# A nanobody at the surface of an archaeal ATPase

The target was a putative AAA+ superfamily ATPase from Sulfurisphaera ohwakuensis, possibly just one domain of it. The site combined helix and strand residues with nearby loops, and the binder was a 115-residue nanobody.

Target sequence: MSKFLKIPVKIVERYSEYLEKSFLLFFIKNYSISPKDIENPPRKVYVIDNGFLKYFYTAPLRRTFESLIVQHLYRYTIRRFYELYYWSSEDSEIDVIIKSGKKILPIQITYELNDENEERELKSLRKFKKYADYNAALIVTFEQKREIEEIKVLHAYKFLINIEDILYSFMS

Starting nanobody: EVQLVESGGGLVQTGDSLRLSCAASGSTFIFNLMAWFRQAPGKQRELVARVDINGIIYYADFAKVRFTISRDTAKQTVYLQMSSLRPEDTAVYYCAVSDRDGRYWGQGTQVTVSS

Backbone model:
């Protein structure tokens, strides 16, 4: 939210509870932070509906792409007993982690995988392997499709249309 | 470690209401998910409702009109208010909670709805 609305982070945090009660926003938590050490761990904030986001301002698809994918992933998990996290450590980040018991699926989301970001996306996945034992990973992009070892780069439109079947195959 | 204590089940008549309650203890984590499942004789266990740390709720189709899930995060307790109970609601109701480290189940509480 603060990224899109240019509102100070502390104001976003205070208003996030109100907006969440109105079903406009949701949070995901960092996978690495122990709740034992931090009662209110850092969270990523997403809009529940991009239509609400468009109501307040217009944003190009490149800037809303992550939010769109995360919203669909959240809705998929909300109908199941699955957990949703992000992961961030110093210089590495994974946009979404879906967890069901001991099954863990990391998912990177980028509009375009290119020479400037590919190594960073892959390095983050490899670094996360030290924290969680996963067998497969996804990179959801706007139009690209490839396979890199256990990592599948997926076309967003086909991913979203088939989201239940694709995620079922990895989470079951 | 993590212990779940369910209560509120019992024998009731069609049309009655019941409130199930499940208190979780022994975790050093705040639970991301709290849920109710049910299992009728000869059937698979099925999700009734779940609520996450954000307060976002999902109900199974059979539950979304007649049942209300809620949680008290400070008490680590999840509730299921059941209204207009029917004989097909007869089942063992299980509390389930999940944190980063695990998924945990209660022993279940019997709900029996007589016609």
């Amino acid at each position: 939210m603060s990224k899109f609305l240019k509102i100070p982070v502390k104001i976003v945090e205070r208003y996030s509870e109100y907006l969440e009660k109105s079903f406009l926003l949701f949070f995901i938590k960092n996978y690495s932070i122990s709740p034992k050490d931090i009662e209110n761990p850092p969270r990523k904030v997403y809009v529940i509906d991009n239509g609400f986001l468009k109501y307040f301002y217009t944003a190009p698809l490149r800037r809303t792409f992550e939010s769109l994918i995360v919203q669909h992933l959240y809705r998929y998990t909300i109908r199941r007993f699955y957990e949703l996290y992000y992961w961030s450590s110093e210089d590495s980040e994974i946009d979404v982690i879906i967890k069901s018991g001991k099954k863990i699926l990391p998912i990177q989301i980028t509009y375009e995988l290119n020479d400037e970001n590919e190594e960073r996306e892959l390095k983050s996945l490899r670094k996360f392997k030290k924290y969680a034992d996963y067998n497969a990973a996804l990179i959801v992009t706007f139009e690209q499709k490839r396979e890199i070892e256990e990592i599948k780069v997926l076309h967003a439109y086909k991913f979203l249309i088939n989201i239940e079947d694709i995620l079922y195959s990895f989470m079951s | 470690e993590v212990q779940l204590v369910e209560s509120g089940g019992g024998l009731v008549q069609t049309g009655d209401s019941l409130r199930l309650s499940c208190a979780a203890s022994g975790s050093t984590f705040i639970f991301n998910l709290m849920a109710w499942f049910r299992q009728a004789p000869g059937k698979q266990r099925e999700l009734v409702a779940r609520v996450d740390i954000n307060g976002i709720i999902y109900y199974a189709d059979f539950a979304k009109v007649r049942f209300t899930i809620s949680r008290d995060t400070a008490k680590q307790t999840v509730y299921l208010q059941m209204s207009s109970l029917r004989p097909e609601d007869t089942a063992v109701y299980y509390c389930a909670v999940s944190d980063r480290d695990g998924r945990y189940w209660g022993q279940g509480t019997q709900v029996t709805v007589s016609s």

All structures and binding changes were computed, not measured in a laboratory. Numbering is sequential along each chain and follows no antibody scheme. Each variant was made from the best design so far, the incumbent, and compared with it. All mutations were in the nanobody.

## The CDR2 and CDR3 loops

In I53M+V97I+R100L, two of the replaced residues had been marginal: I53 grazed target K29, and V97 grazed target F81. Binder R100 had rested on target Y31 and hydrogen-bonded through its backbone to target K99. Predicted binding showed a large loss relative to the incumbent. No reliable pose emerged, and the loss could not be assigned to any one mutation.

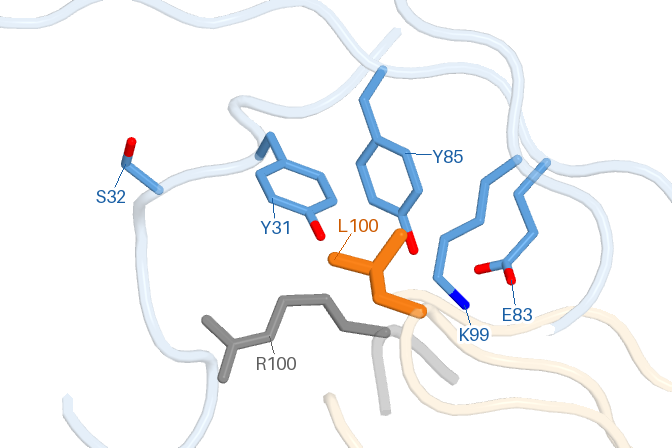
R100L overlaid on the earlier pose, with the old side chain gray, the new one orange, and target residues including Y31 and K99 blue. Dashes in these pictures mark polar contacts in a single prediction; the text counts only contacts that most of the models share.

N54H replaced a CDR2 asparagine that lay against target F27 and hydrogen-bonded to its backbone. Introduced into this binder, it was a predicted improvement and was carried forward. The pose shifted: H54 settled against target K29 and P41, binder L47 reached target R79, and binder N32 lost its hydrogen bond to target K29. The gain may have reflected this repositioning as much as the ring itself.

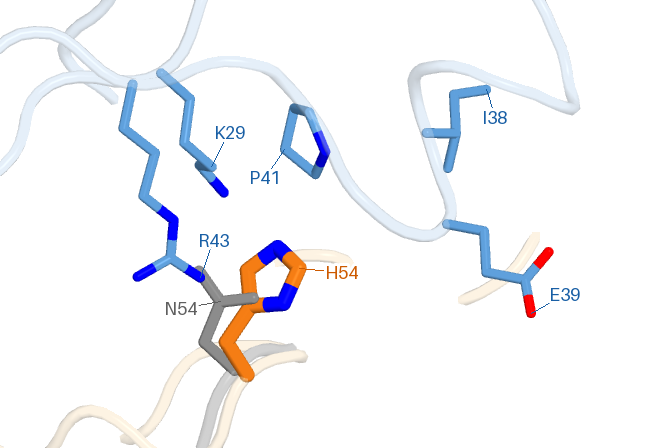
N54H near target K29 and P41, with the old binder overlaid on the new pose.

N32P+R103S changed a CDR1 residue that brushed target E83 and Y85, and a CDR3 arginine that leaned on target F81 and hydrogen-bonded to its backbone and to target S100. The pair made for a far worse predicted binder, which could not be placed with confidence. Proline may have distorted CDR1, or serine may have been too short to keep the arginine's contacts.

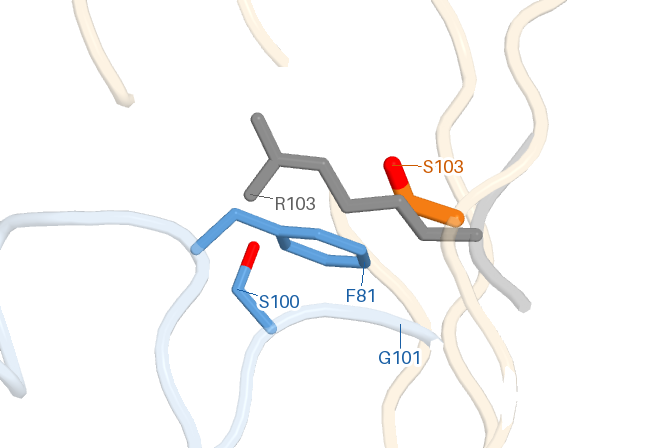
R103S overlaid on the earlier pose, near target F81, S100 and G101.

## Around target F81 and the neighboring helix

R50F replaced a CDR2 arginine that lay along target I78 and hydrogen-bonded to the backbone of target T77, R80 and Y82. The computed result was a large loss in binding, with no dependable pose. A phenyl ring cannot donate hydrogen bonds to backbone carbonyls, which probably explained the loss.

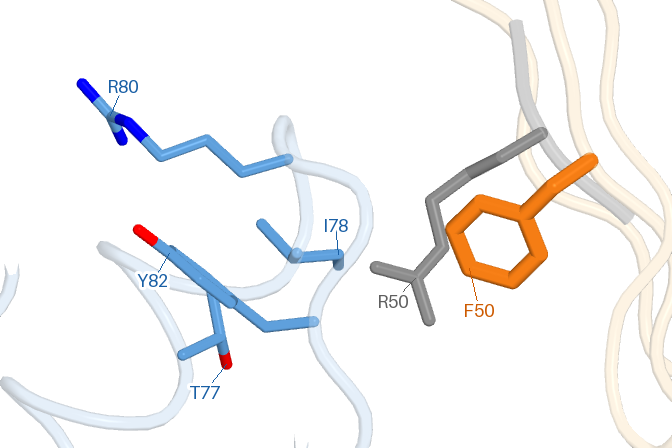
R50F beside target T77, I78, R80 and Y82.

A35K+H54Y+R103M altered the alanine against target F81, the histidine against target K29 and P41, and the arginine bonded to target F81 and S100. The combination was a severe setback for predicted binding and left the pose uncertain. Lysine may have crowded target F81, although its effect was not isolated.

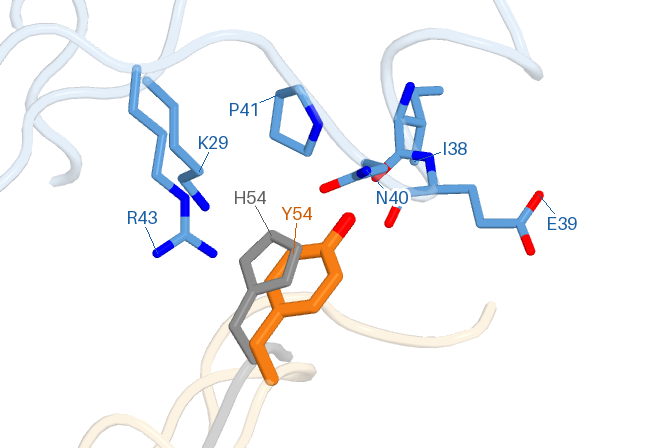
H54Y overlaid on the earlier pose, near target K29, E39 and P41.

T28P changed a CDR1 threonine with no persistent target contact. It made for an essentially unchanged binder in the prediction, so the incumbent stayed. Proline formed no lasting contact either, suggesting that this position lay outside the interface and tolerated a constrained backbone.

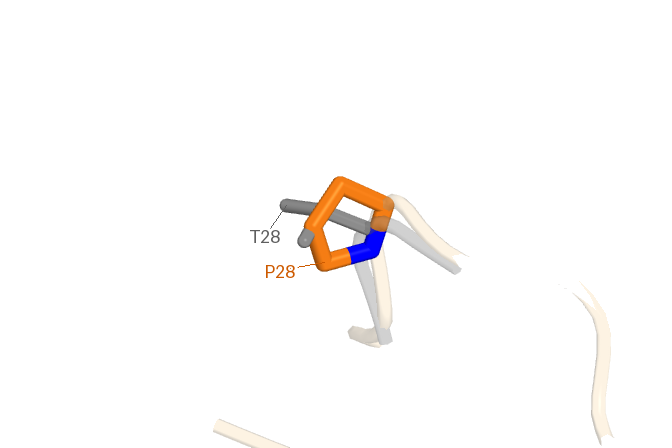
T28P, with no target residue close enough to draw.

R50M+Y58Q+D101Y removed the arginine that gripped the target backbone, a tyrosine that touched target I78 and R79 and hydrogen-bonded to the latter, and an aspartate against target K102. Modelled binding fell far below the incumbent's, and no trustworthy pose was found. Methionine's inability to replace the hydrogen bonds of R50 was one plausible contributor.

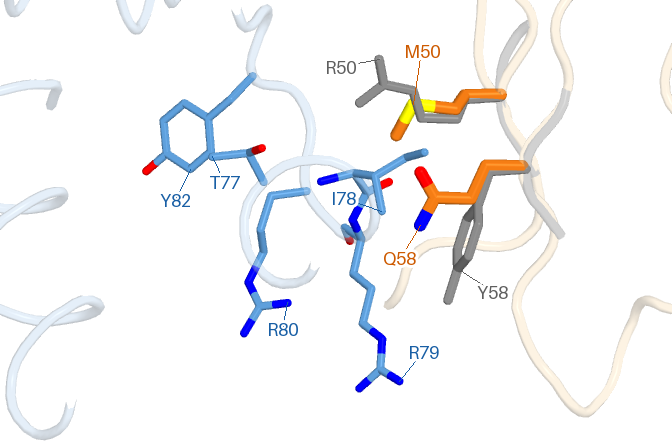
R50M and Y58Q overlaid on the earlier pose, near target T77, I78, R79, R80 and Y82.

Before A35L+R100A+G102Y, binder A35 touched target F81, and binder G102 skimmed target G101 and K102. Binder R100 now rested on target I33, keeping its backbone bond to target K99. These mutations were a major predicted setback, with no convincing pose. Bulky replacements for alanine and glycine may not have fitted, though shortening R100 could also have mattered.

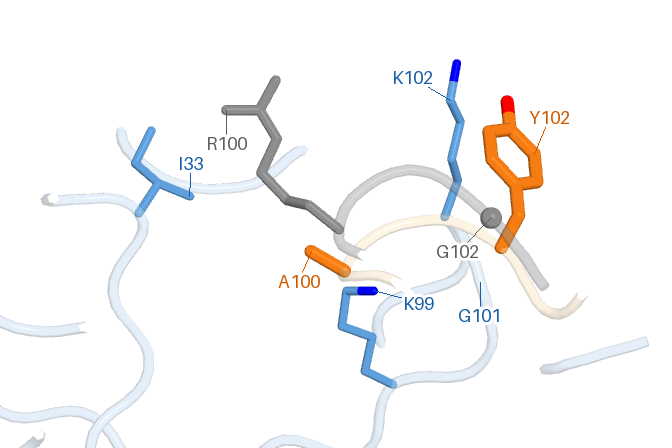
R100A and G102Y overlaid on the earlier pose, near target I33, K99, G101 and K102.

N32R+R50Q+A96R replaced the asparagine near target E83 and Y85, the arginine bonded to the target backbone, and a CDR3 alanine against target F81. The set made for a much poorer predicted binder whose placement was unresolved. Glutamine may have lacked the reach needed at position 50, and arginine at 96 may have crowded the target's aromatic ring.

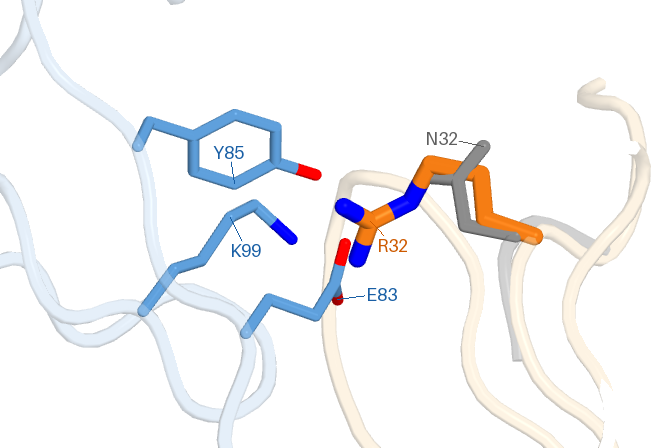
N32R overlaid on the earlier pose, near target E83, Y85 and K99.

R50H changed only the arginine that contacted target I78 and the backbone of target T77, R80 and Y82. The result was a loss in predicted binding, though a milder one than with phenylalanine. Again there was no reliable pose. Histidine can donate a hydrogen bond, but was probably too short to reproduce arginine's network.

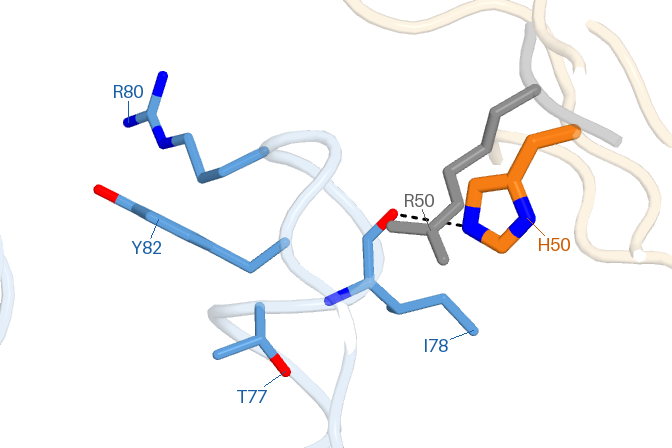
R50H beside target T77, I78, R80 and Y82.

## CDR2 and target K29

H54K+A96F replaced the histidine against target K29 and P41 and the alanine against target F81. The pair was a large setback for computed binding and gave no credible pose. Repulsion between the new lysine and target K29 was one possible cause, and crowding at position 96 was another.

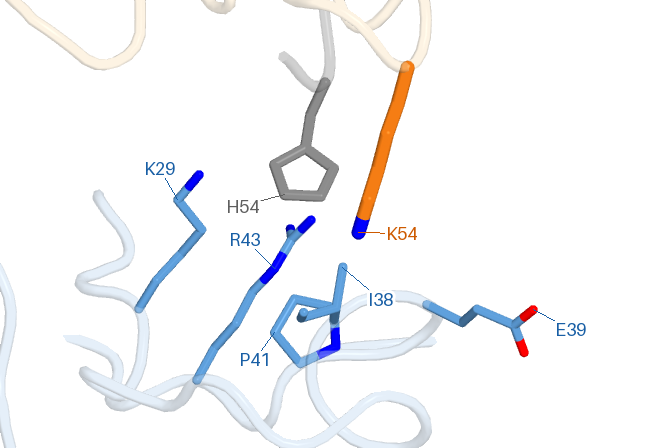
H54K near target K29, E39, P41 and R43.

D52N neutralized a CDR2 aspartate that only grazed target K29. It made for a far worse predicted binder, without a well-defined pose. So light a contact hardly explained the size of the loss. Because asparagine has nearly the same shape, the likely cause was lost attraction to the target lysine, which can act without close contact.

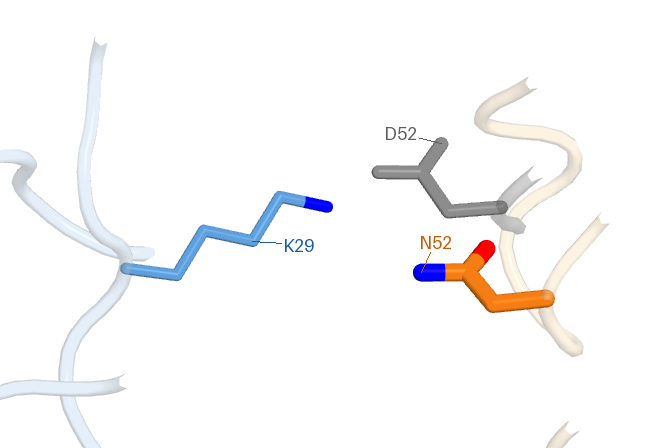
D52N beside target K29.

## CDR1 and the adjoining loops

T28P+F29Y+R103N changed two CDR1 residues that had no consistent target contact in the incumbent, along with the arginine that lay on target F81 and bonded to its backbone and to target S100. The result was a predicted gain in binding, and all three mutations were kept. Binder N103 still touched target F81 and bonded to target S100, but its bond to the target backbone moved to G101. Binder P28 and Y29 formed no lasting contacts. This pointed toward position 103, although no variant isolated R103N.

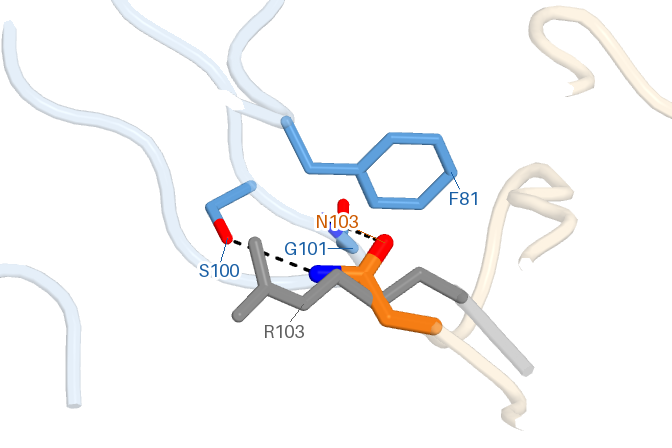
R103N among target F81, S100 and G101.

N32S+H54N shortened a residue that brushed target I38 and E83 and restored the original asparagine at 54. By then, H54 lay against target K29, E39 and P41 and hydrogen-bonded to the backbone of target I38 and E39. The pair was an improvement for predicted binding, and this variant became the incumbent. Binder S32 hydrogen-bonded to target E83. Binder N54 kept the backbone bonds and the contact with target P41, and hydrogen-bonded to target K29. Either mutation could have supplied the gain. Asparagine now had different partners than at the start, a reminder that a residue's value can depend on the pose.

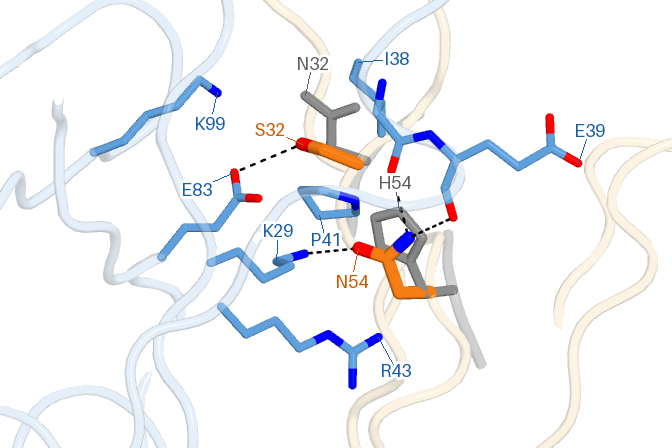
H54N and N32S with target residues including K29, I38, E39, P41 and E83.

S32L+S98D+G102S replaced the serine bonded to target E83, a CDR3 serine against target F81, and the glycine skimming target G101 and K102. The combination made for a much weaker predicted binder with no secure pose. Leucine could not keep the serine's hydrogen bond, and aspartate may have repelled target E83, but these effects were not separated.

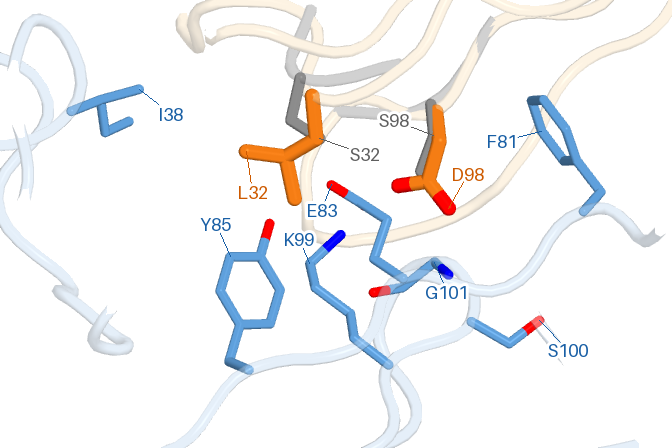
S98D and S32L overlaid on the earlier pose, near target F81, E83 and Y85.

## The whole interface

The best design carried T28P+F29Y+N32S+R103N, with position 54 back at asparagine. Its predicted binding was far better than the starting nanobody's, and its interface was modelled with moderate confidence.

Final nanobody: EVQLVESGGGLVQTGDSLRLSCAASGSPYIFSLMAWFRQAPGKQRELVARVDINGIIYYADFAKVRFTISRDTAKQTVYLQMSSLRPEDTAVYYCAVSDRDGNYWGQGTQVTVSS

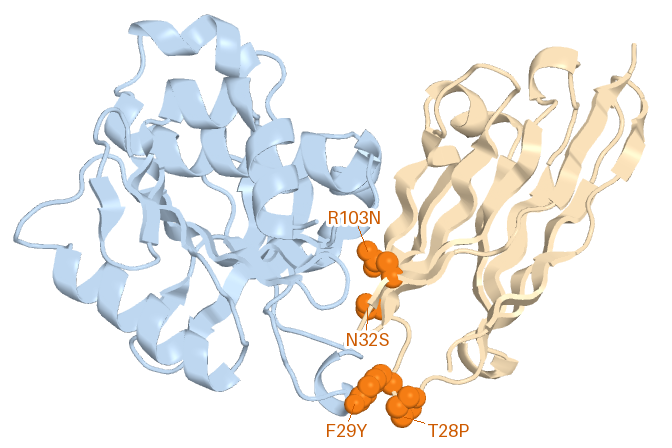
The final complex, with the target pale blue, the binder pale orange, and side chains that differ from the start as orange spheres.

The predictions favored a binder that surrounded target F81 with L33, A35, F37, A96, S98 and N103, and laid L47 and Y58 against the neighboring target helix. The clearest preferences, each supported by single mutations, were in CDR2: arginine at 50 to hydrogen-bond to the target backbone, and a negatively charged aspartate at 52, which formed a salt bridge with target K29 in the final model.

Around this core, the favored design used compact polar side chains: serine at 32 for target E83, asparagine at 54 for target K29, I38 and E39, and asparagine at 103 for target S100 and G101. Histidine also served at 54. The predictions argued against replacing binder R50 or neutralizing D52. They also disfavored enlarging binder A35, A96 or G102, although that evidence came only from variants with several mutations.